# A nanobody against a crAss001_48 related protein

The target was a crAss001_48 related protein from Lactobacillales.

Target sequence: MKPNEQVIKELIAERDDLQDKLSKLRKFTNSETFYEKVSLSQARGLNMQEKAMDEYITALNIRIGDLTK

Starting nanobody, numbered sequentially along the chain: QVQLQESGGGLVQPGGSLRLSCAASGFVESIFVMGWFRQAPGKEREFVAASDLVRGRTNYADSVKGRFTISTDNAKNTVYLQMNSLNSGDTAVYYCAAGKPKFSEARRAEAYGYWGQGTQVTVSS

Structure prediction before any mutation:
Amino acid sequence: MKPNEQVIKELIAERDDLQDKLSKLRKFTNSETFYEKVSLSQARGLNMQEKAMDEYITALNIRIGDLTK
Amino acid sequence: QVQLQESGGGLVQPGGSLRLSCAASGFVESIFVMGWFRQAPGKEREFVAASDLVRGRTNYADSVKGRFTISTDNAKNTVYLQMNSLNSGDTAVYYCAAGKPKFSEARRAEAYGYWGQGTQVTVSS
């Protein structure tokens, strides 16, 4: 088993990287021209992708919180 | 190059219910918002409800809020309008509209590029 300190650092790095990617995705999907740039199917897929990334970040935060007790 | 076909209109007693359907066909990948408008004789066409087909956001006219529900079946490219607690003020031809307006503009008929031919709803005592 990796030491908790190393696991915590890795989880934080993963969460922060994922948050940066989600922020860039949200900037694209919230733009005023988003519907002009993508098909309906792509827009639905990207919306689902946003939700999945947000849930993944939530899961990482739960794990970090538990390990830092 | 999108065709819209409404159905479900008819005659109903006050307090009754109807469910309208609007099926989209053709180049449906270009439409992101679908909505319902209505026009009573001698009146201007007015907004009823709209739904964003990506996020599922909805918008209702104040006169129908709490009584009407818009929903979608994405697999069938179909939008529904469940109309409950109908009254004589709801008598009108109901039109389906589709396009890609910003959702903040979904109440404006001018923001939609495609229109159905309409279905009559009559509420009589």
């Amino acid at each position: 088993m990796k030491p908790n300190e190393q696991v915590i650092k890795e989880l934080i790095a993963e969460r922060d990287d994922l948050q940066d990617k989600l922020s860039k995705l949200r900037k694209f999907t919230n733009s005023e021209t988003f519907y002009e740039k993508v098909s309906l199917s792509q827009a639905r897929g990207l919306n689902m992708q946003e939700k999945a990334m947000d849930e993944y970040i939530t899961a990482l935060n739960i794990r970090i919180g538990d390990l830092t007790k | 190059q999108v065709q819209l076909q409404e159905s479900g209109g008819g005659l109903v007693q006050p307090g009754g219910s109807l469910r309208l359907s609007c099926a989209a066909s053709g180049f449906v990948e270009s439409i992101f918002v679908m909505g319902w408008f209505r026009q009573a004789p001698g009146k201007e066409r007015e907004f009823v409800a709209a739904s964003d087909l990506v996020r599922g956001r909805t918008n209702y006219a104040d006169s129908v809020k709490g009584r009407f529900t818009i929903s979608t079946d994405n697999a069938k490219n179909t939008v529904y309008l469940q109309m409950n607690s109908l009254n004589s003020g709801d008598t009108a031809v109901y039109y389906c509209a589709a396009g890609k307006p910003k959702f903040s503009e979904a109440r404006r008929a001018e923001a939609y590029g495609y229109w159905g031919q309409g279905t009559q709803v009559t509420v009589s005592s």

Every structure and binding outcome here was predicted, with no laboratory measurement behind it.

## CDR1 and CDR2 against the target's helices

The first mutant changed the binder's phenylalanine 32 to valine in CDR1 and valine 54 to leucine in CDR2, and was predicted to bind worse than the starting design. Phe32 had rested against the target's Tyr35, Ser39, Leu40 and Ala43, and Val54 against its Tyr35, Ala43 and Asn47. The mutant could not be placed reliably, so its contacts were unknown. Losing a broad ring or adding bulk nearby could each have spoiled the fit.

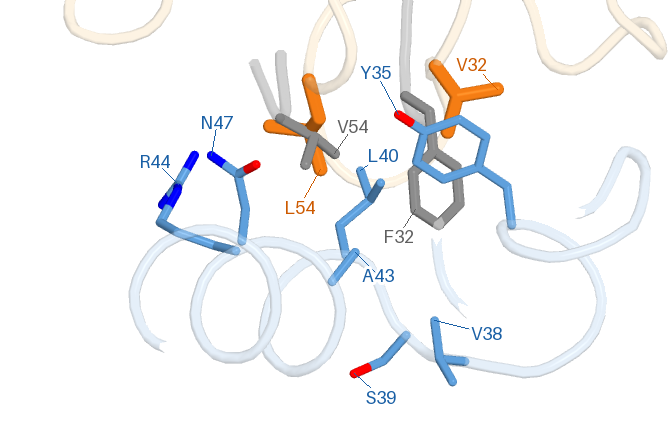
Phenylalanine 32 to valine and valine 54 to leucine, with old side chains gray, new ones orange and target residues, including Tyr35, Leu40 and Ala43, blue. Each close-up shows one of several predicted models, with close polar atoms joined by dashes; the discussion ignores those that don't recur across predictions.

Leucine 53 to tryptophan, in CDR2 of the starting design, was disfavored by the calculation. Leu53 had hydrogen-bonded through its backbone to the target's Arg44. Tryptophan could in principle offer the same bond, and without a dependable structure the contacts did not explain the result.

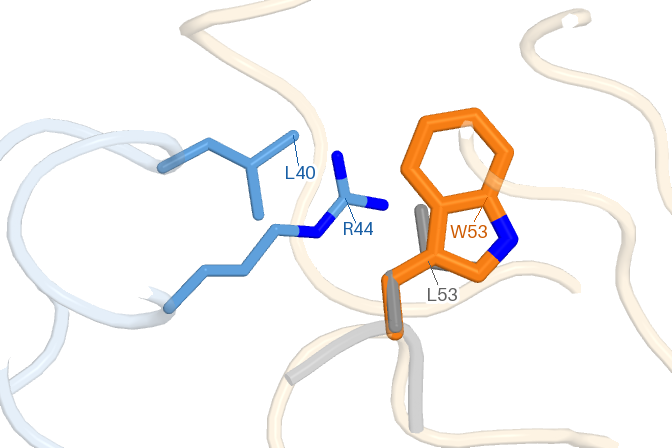
Leucine 53 to tryptophan, beside target Leu40 and Arg44.

Pairing leucine 53 to tryptophan with lysine 102 to arginine, in CDR3, was predicted to weaken binding. Lys102 had formed a salt bridge with the target's Glu32. Arginine kept the positive charge, but the modelled complex was too uncertain to show whether the bridge survived. The starting design remained the best design so far.

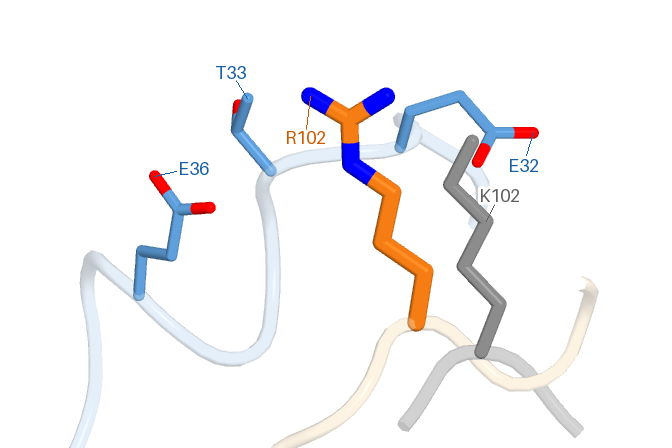
Lysine 102 to arginine, near target Glu32, Thr33 and Glu36.

## The surface around target Tyr35

The next mutant carried lysine 100 to arginine and arginine 107 to leucine, both in CDR3, and was expected to be a stronger binder. Lys100 had only grazed the target's Tyr35, whereas Arg100 hydrogen-bonded to the backbone of Tyr35 and Val38. Arginine's broad guanidinium group can donate hydrogen bonds in several directions, which probably suited the carbonyls where this helix gave way to a loop. Neither residue at binder position 107 held a steady contact.

Neighbors shifted too. Binder Phe32 traded packing on target Ser39 for Phe34, and the target's Tyr35 gained contact with binder Lys102 while losing its packing with Val54 and its hydrogen bond to Asp52. Both edits were carried forward.

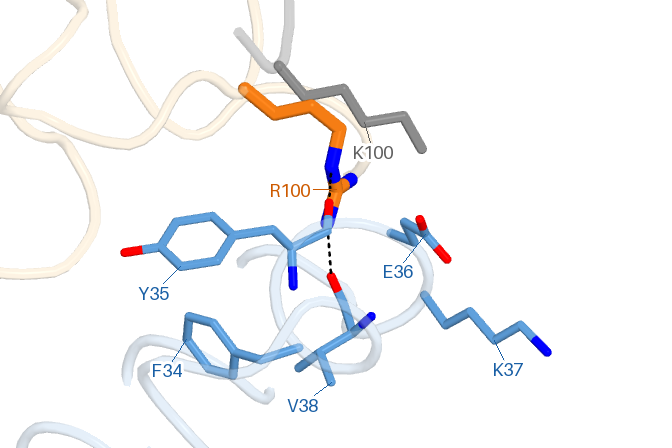
Lysine 100 to arginine, alongside target residues Phe34 through Val38.

Returning arginine 100 to lysine, with Leu107 retained, made the nanobody less likely to bind, by the model. The hydrogen bonds to the target's backbone disappeared, and the neighboring contacts reverted to their earlier pattern. This isolated position 100 and pointed to Arg100 as the source of the previous gain.

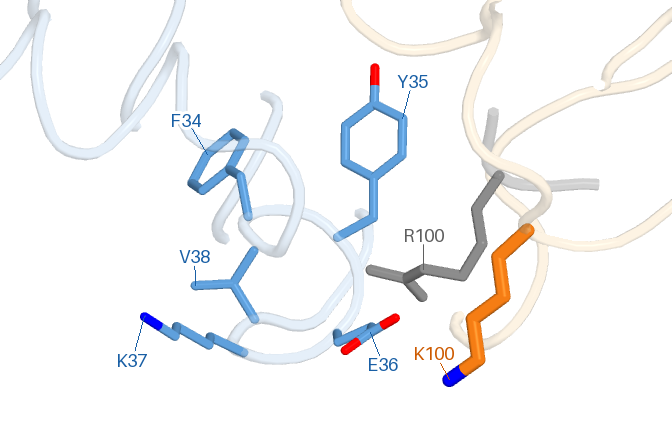
Arginine 100 to lysine, with target Tyr35, Val38 and their neighbors.

Valine 54 to leucine, made alone on the best design so far, was predicted to weaken binding greatly. Val54 had packed against the target's Ala43 while its backbone hydrogen-bonded to Asn47. No trustworthy arrangement emerged for the mutant. Leucine is also hydrophobic but reaches farther, so it may have held CDR2 too far from the helix.

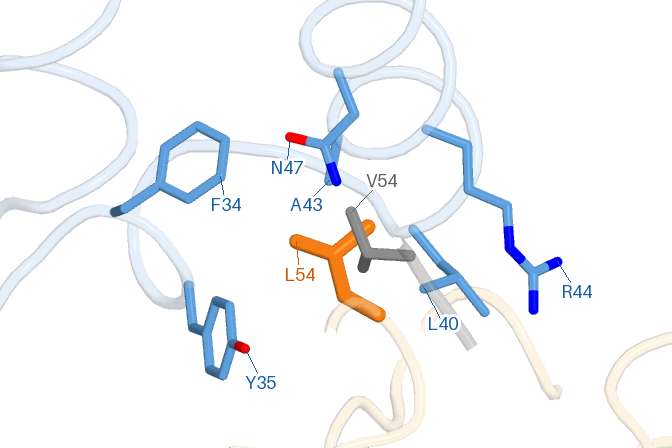
Valine 54 to leucine, among target residues including Tyr35, Ala43 and Asn47.

With proline 101 to alanine in CDR3, the design was expected to be a weaker binder. Pro101 had only brushed the target's Tyr35, and alanine made no lasting contact. Binder Leu53 gained packing on target Leu40 and binder Arg55 a hydrogen bond to target Asn47, but binder Phe32 lost target Phe34. Because proline restricts the backbone, its value may have lain in shaping the loop.

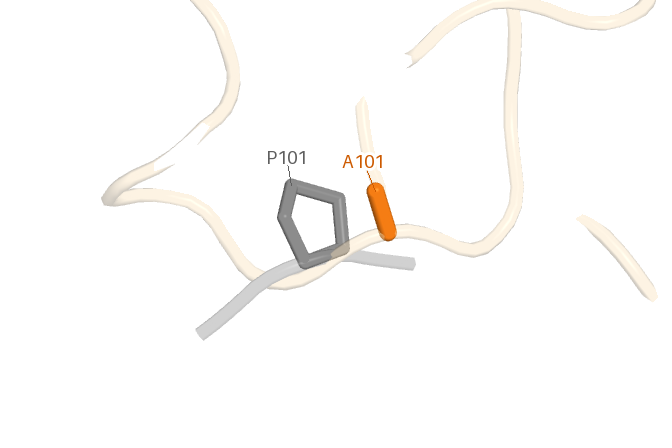
Proline 101 to alanine, with no target residue near enough to be drawn.

Lysine 102 to arginine, this time as a single edit, was favored by the calculation. In the best design so far, Lys102 had simply leaned on the target's Tyr35. Arg102 kept that packing, formed a salt bridge with target Glu32 and hydrogen-bonded to the backbone of Asn30. Its flat, charged tip seemed able to serve an acid and a carbonyl together while the side chain lay against the ring.

Binder Glu29 also gained packing on target Ser41, and Arg100 a hydrogen bond to the backbone of target Phe34. The edit was kept, showing that a disfavored pair need not rule out its members in another background.

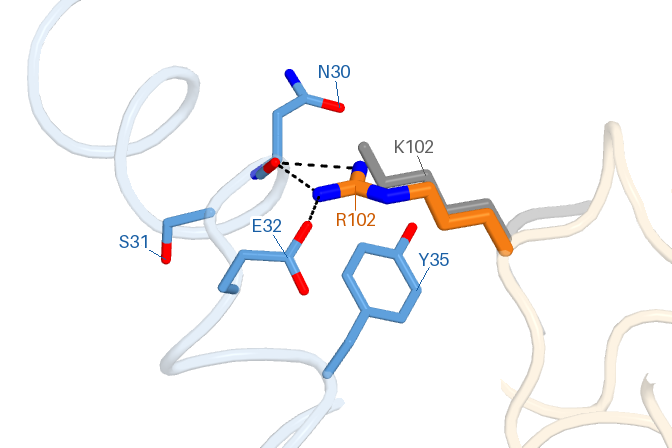
Lysine 102 to arginine, with target Asn30, Ser31, Glu32 and Tyr35.

A mutant combining proline 101 to tryptophan with arginine 102 to leucine was predicted to bind much worse. It had no convincing placement on the target. Leucine could not reproduce Arg102's polar links to target Asn30 and Glu32, and tryptophan put a bulky ring where proline had constrained the loop. Either edit could have been responsible.

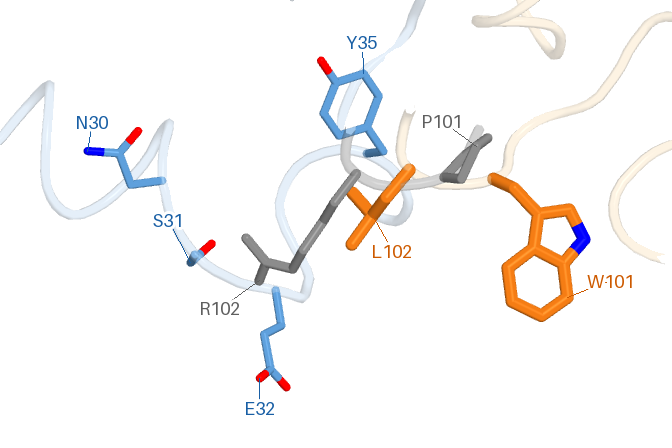
Proline 101 to tryptophan and arginine 102 to leucine, near target Asn30, Glu32 and Tyr35.

## Along target Leu40, Arg44 and Asn47

Changing arginine 55 to lysine in CDR2 left the design far less likely to bind, by the model. Arg55 had lain against the target's Asn47, and in the starting design it had reached Glu50 and the backbone of Thr29. The lysine's contacts could not be established. Since the charge was preserved, arginine's reach or its flat hydrogen-bonding group probably mattered.

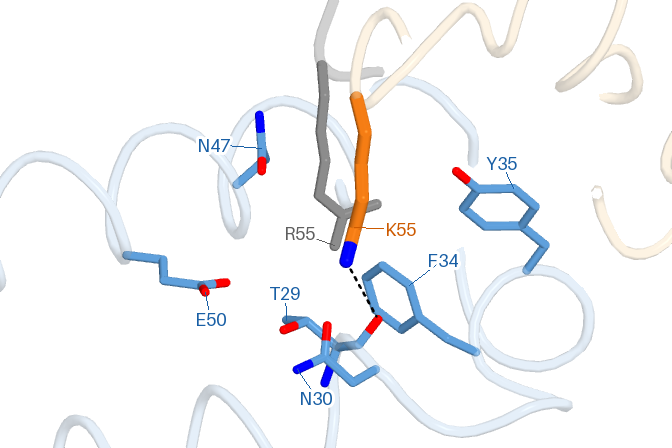
Arginine 55 to lysine, among target residues including Thr29, Tyr35, Asn47 and Glu50.

Leucine 53 to tryptophan, now made alongside Arg100, Arg102 and Leu107, was predicted to strengthen binding. Like the leucine it replaced, Trp53 packed against target Leu40 and hydrogen-bonded through its backbone to Arg44. The binder's framework residue Asn74 lost its packing on that arginine.

These contacts did not explain the gain, although the larger ring may have covered Leu40 more fully. The same edit had been disfavored in the starting design, so its benefit perhaps depended on CDR3 being anchored first. This mutant became the best design so far.

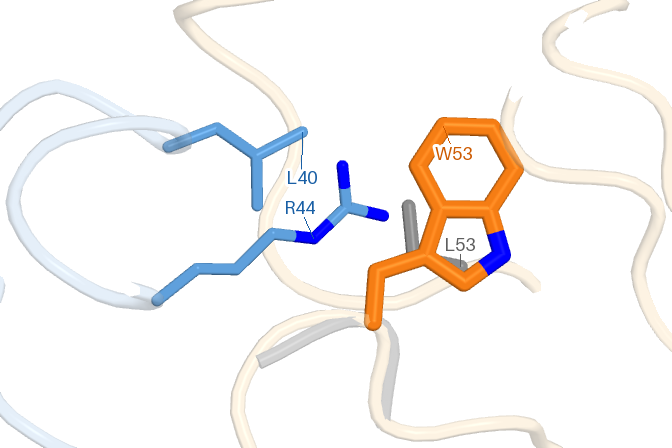
Leucine 53 to tryptophan, shown with target Leu40 and Arg44.

Glutamate 29 to glutamine in CDR1, together with leucine 107 to arginine, left predicted binding about the same. Gln29 kept the backbone-to-backbone hydrogen bond with target Leu40 and the hydrogen bonds to Ser41. It lost Glu29's additional bond to the Leu40 backbone and its packing on Ser41, while binder Phe32 lost touch with target Val38. Position 107 again had no steady partner. Hydrogen bonding therefore seemed more important than charge at position 29, though the edits were not separated. Neither was carried forward.

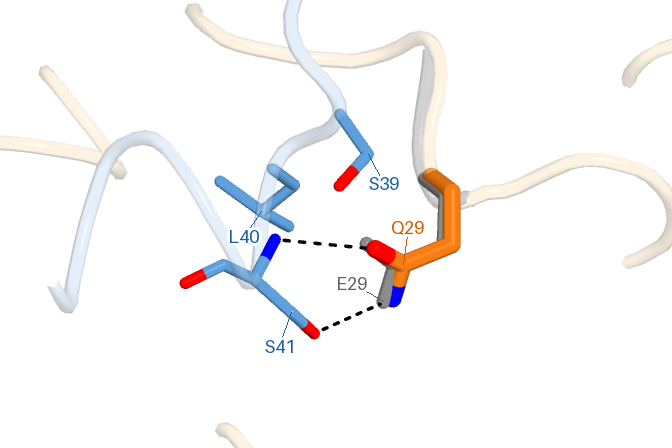
Glutamate 29 to glutamine, beside target Ser39, Leu40 and Ser41.

## The hydrophobic center and its polar rim

Phenylalanine 32 to valine with arginine 102 to threonine was strongly disfavored by the calculation. Binder Phe32 had by now nestled among the target's Phe34, Tyr35, Val38, Leu40 and Ala43. The mutant yielded no reliable complex. Valine was probably too small to span that hydrophobic patch, and threonine too short to replace Arg102 at target Asn30 and Glu32, but their separate costs were unknown.

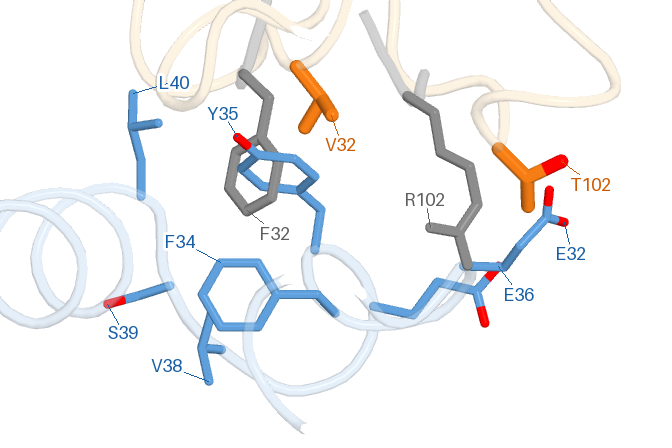
Phenylalanine 32 to valine and arginine 102 to threonine, near target Glu32, Phe34, Tyr35 and Leu40.

The mutant with phenylalanine 32 to tryptophan and arginine 100 to isoleucine was expected to be a far weaker binder. Its position on the target was unresolved. Tryptophan remained aromatic but may have overfilled Phe32's site, while isoleucine's side chain could not hydrogen-bond to the backbone of target Tyr35 and Val38. Losing Arg100 might have been enough, so this said little about tryptophan itself.

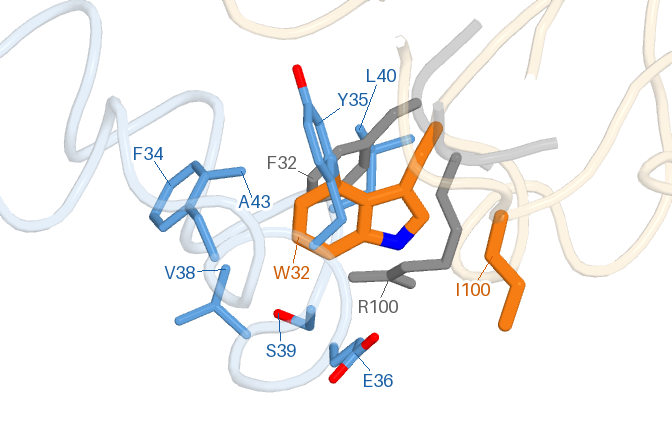
Phenylalanine 32 to tryptophan and arginine 100 to isoleucine, with target Phe34, Tyr35, Val38 and Leu40.

Together, phenylalanine 32 to leucine and arginine 102 to lysine were predicted to weaken binding sharply. Both edits preserved the general chemistry, yet no credible bound structure resulted. Lysine had already fared worse than arginine at position 102, and leucine may have added to the loss by offering the target's hydrophobic patch less surface than a ring.

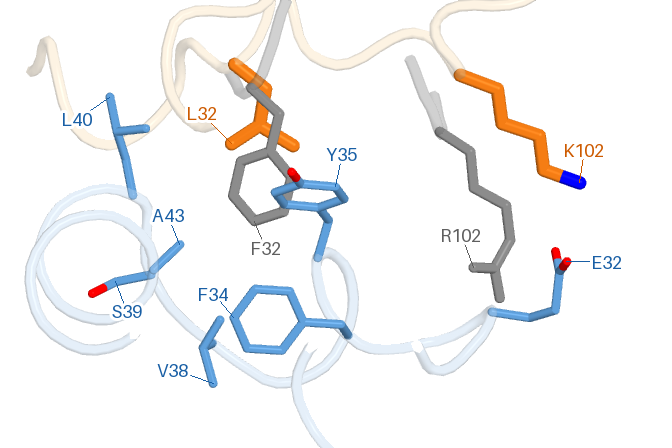
Phenylalanine 32 to leucine and arginine 102 to lysine, beside target Glu32, Tyr35, Leu40 and Ala43.

Arginine 100 to leucine, on its own, gave a mutant predicted to bind much worse. The model could not settle on its placement, but a hydrocarbon side chain had no way to replace Arg100's bonds to the backbone of target Tyr35 and Val38. Taken with the lysine result, this suggested that the site needed hydrogen-bond donors with arginine's reach and geometry.

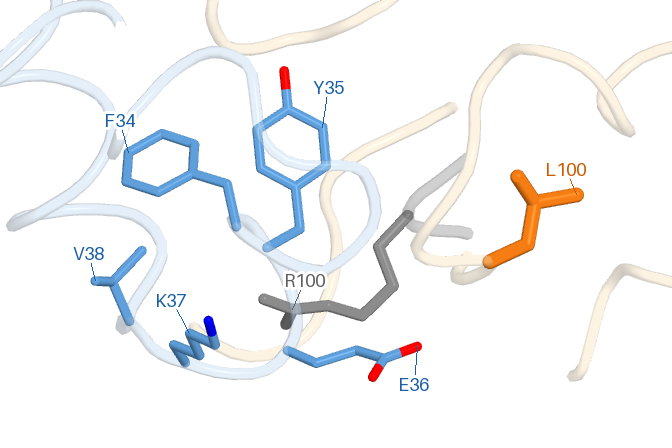
Arginine 100 to leucine, next to target residues Phe34 through Val38.

Valine 54 to isoleucine plus arginine 102 to tyrosine made binding much less likely, by the model. The new contacts were too uncertain to read. Isoleucine may have crowded target Ala43, as was suspected for leucine, and tyrosine lacked the charge for a salt bridge with target Glu32. The loss could not be assigned to either edit alone.

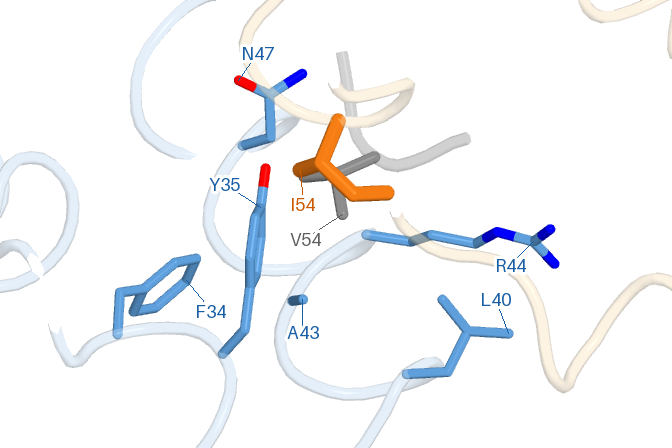
Valine 54 to isoleucine, among target residues including Leu40, Ala43 and Asn47.

Glutamate 29 to methionine, combined with arginine 102 to histidine, was heavily disfavored by the calculation. No well-defined complex was found. Methionine lacked the carboxylate that Glu29 had offered to target Leu40 and Ser41, and histidine, shorter than arginine and mostly neutral, was an unlikely match for target Asn30 and Glu32. Both polar anchors may have suffered.

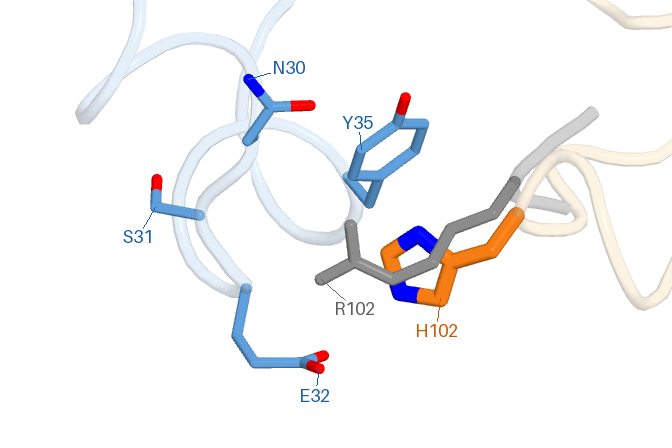
Arginine 102 to histidine, laid onto the earlier design's pose, with target Asn30, Ser31, Glu32 and Tyr35.

## The whole interface

The best design overall carried leucine 53 to tryptophan, lysine 100 to arginine, lysine 102 to arginine and arginine 107 to leucine. It was predicted to bind far better than the starting nanobody, with moderate confidence in its modelled interface.

Final sequence: QVQLQESGGGLVQPGGSLRLSCAASGFVESIFVMGWFRQAPGKEREFVAASDWVRGRTNYADSVKGRFTISTDNAKNTVYLQMNSLNSGDTAVYYCAAGRPRFSEALRAEAYGYWGQGTQVTVSS

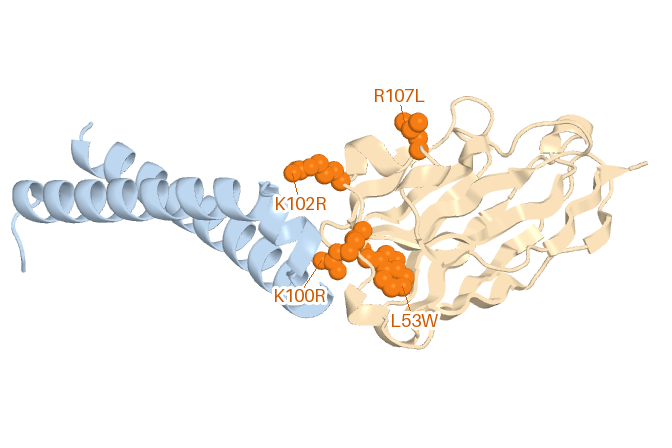
The final complex, with the target pale blue, the binder pale orange and side chains that differ from the start as orange spheres.

The predictions favored a binder that covered the target's hydrophobic patch around Phe34, Tyr35 and Leu40 and hydrogen-bonded to the backbone around it. Binder Phe32 filled the center, although its replacements were only tested alongside other edits. Small, hydrophobic Val54 suited target Ala43, and Trp53 was preferred over leucine at target Leu40 once the CDR3 edits were present.

Around that center, arginine was favored at binder position 100 for the backbone of target Tyr35 and Val38, at 102 for target Asn30, Glu32 and Tyr35, and at 55 for target Thr29, Tyr35 and Asn47. Binder position 29 appeared to accept glutamate or glutamine for bonding near target Ser41, framework Asn74 kept a hydrogen bond to target Arg44, and position 107 showed no clear preference. The calculations argued against treating lysine as equivalent to the interface arginines, placing a hydrophobic side chain at 100, enlarging Val54 or giving up Pro101.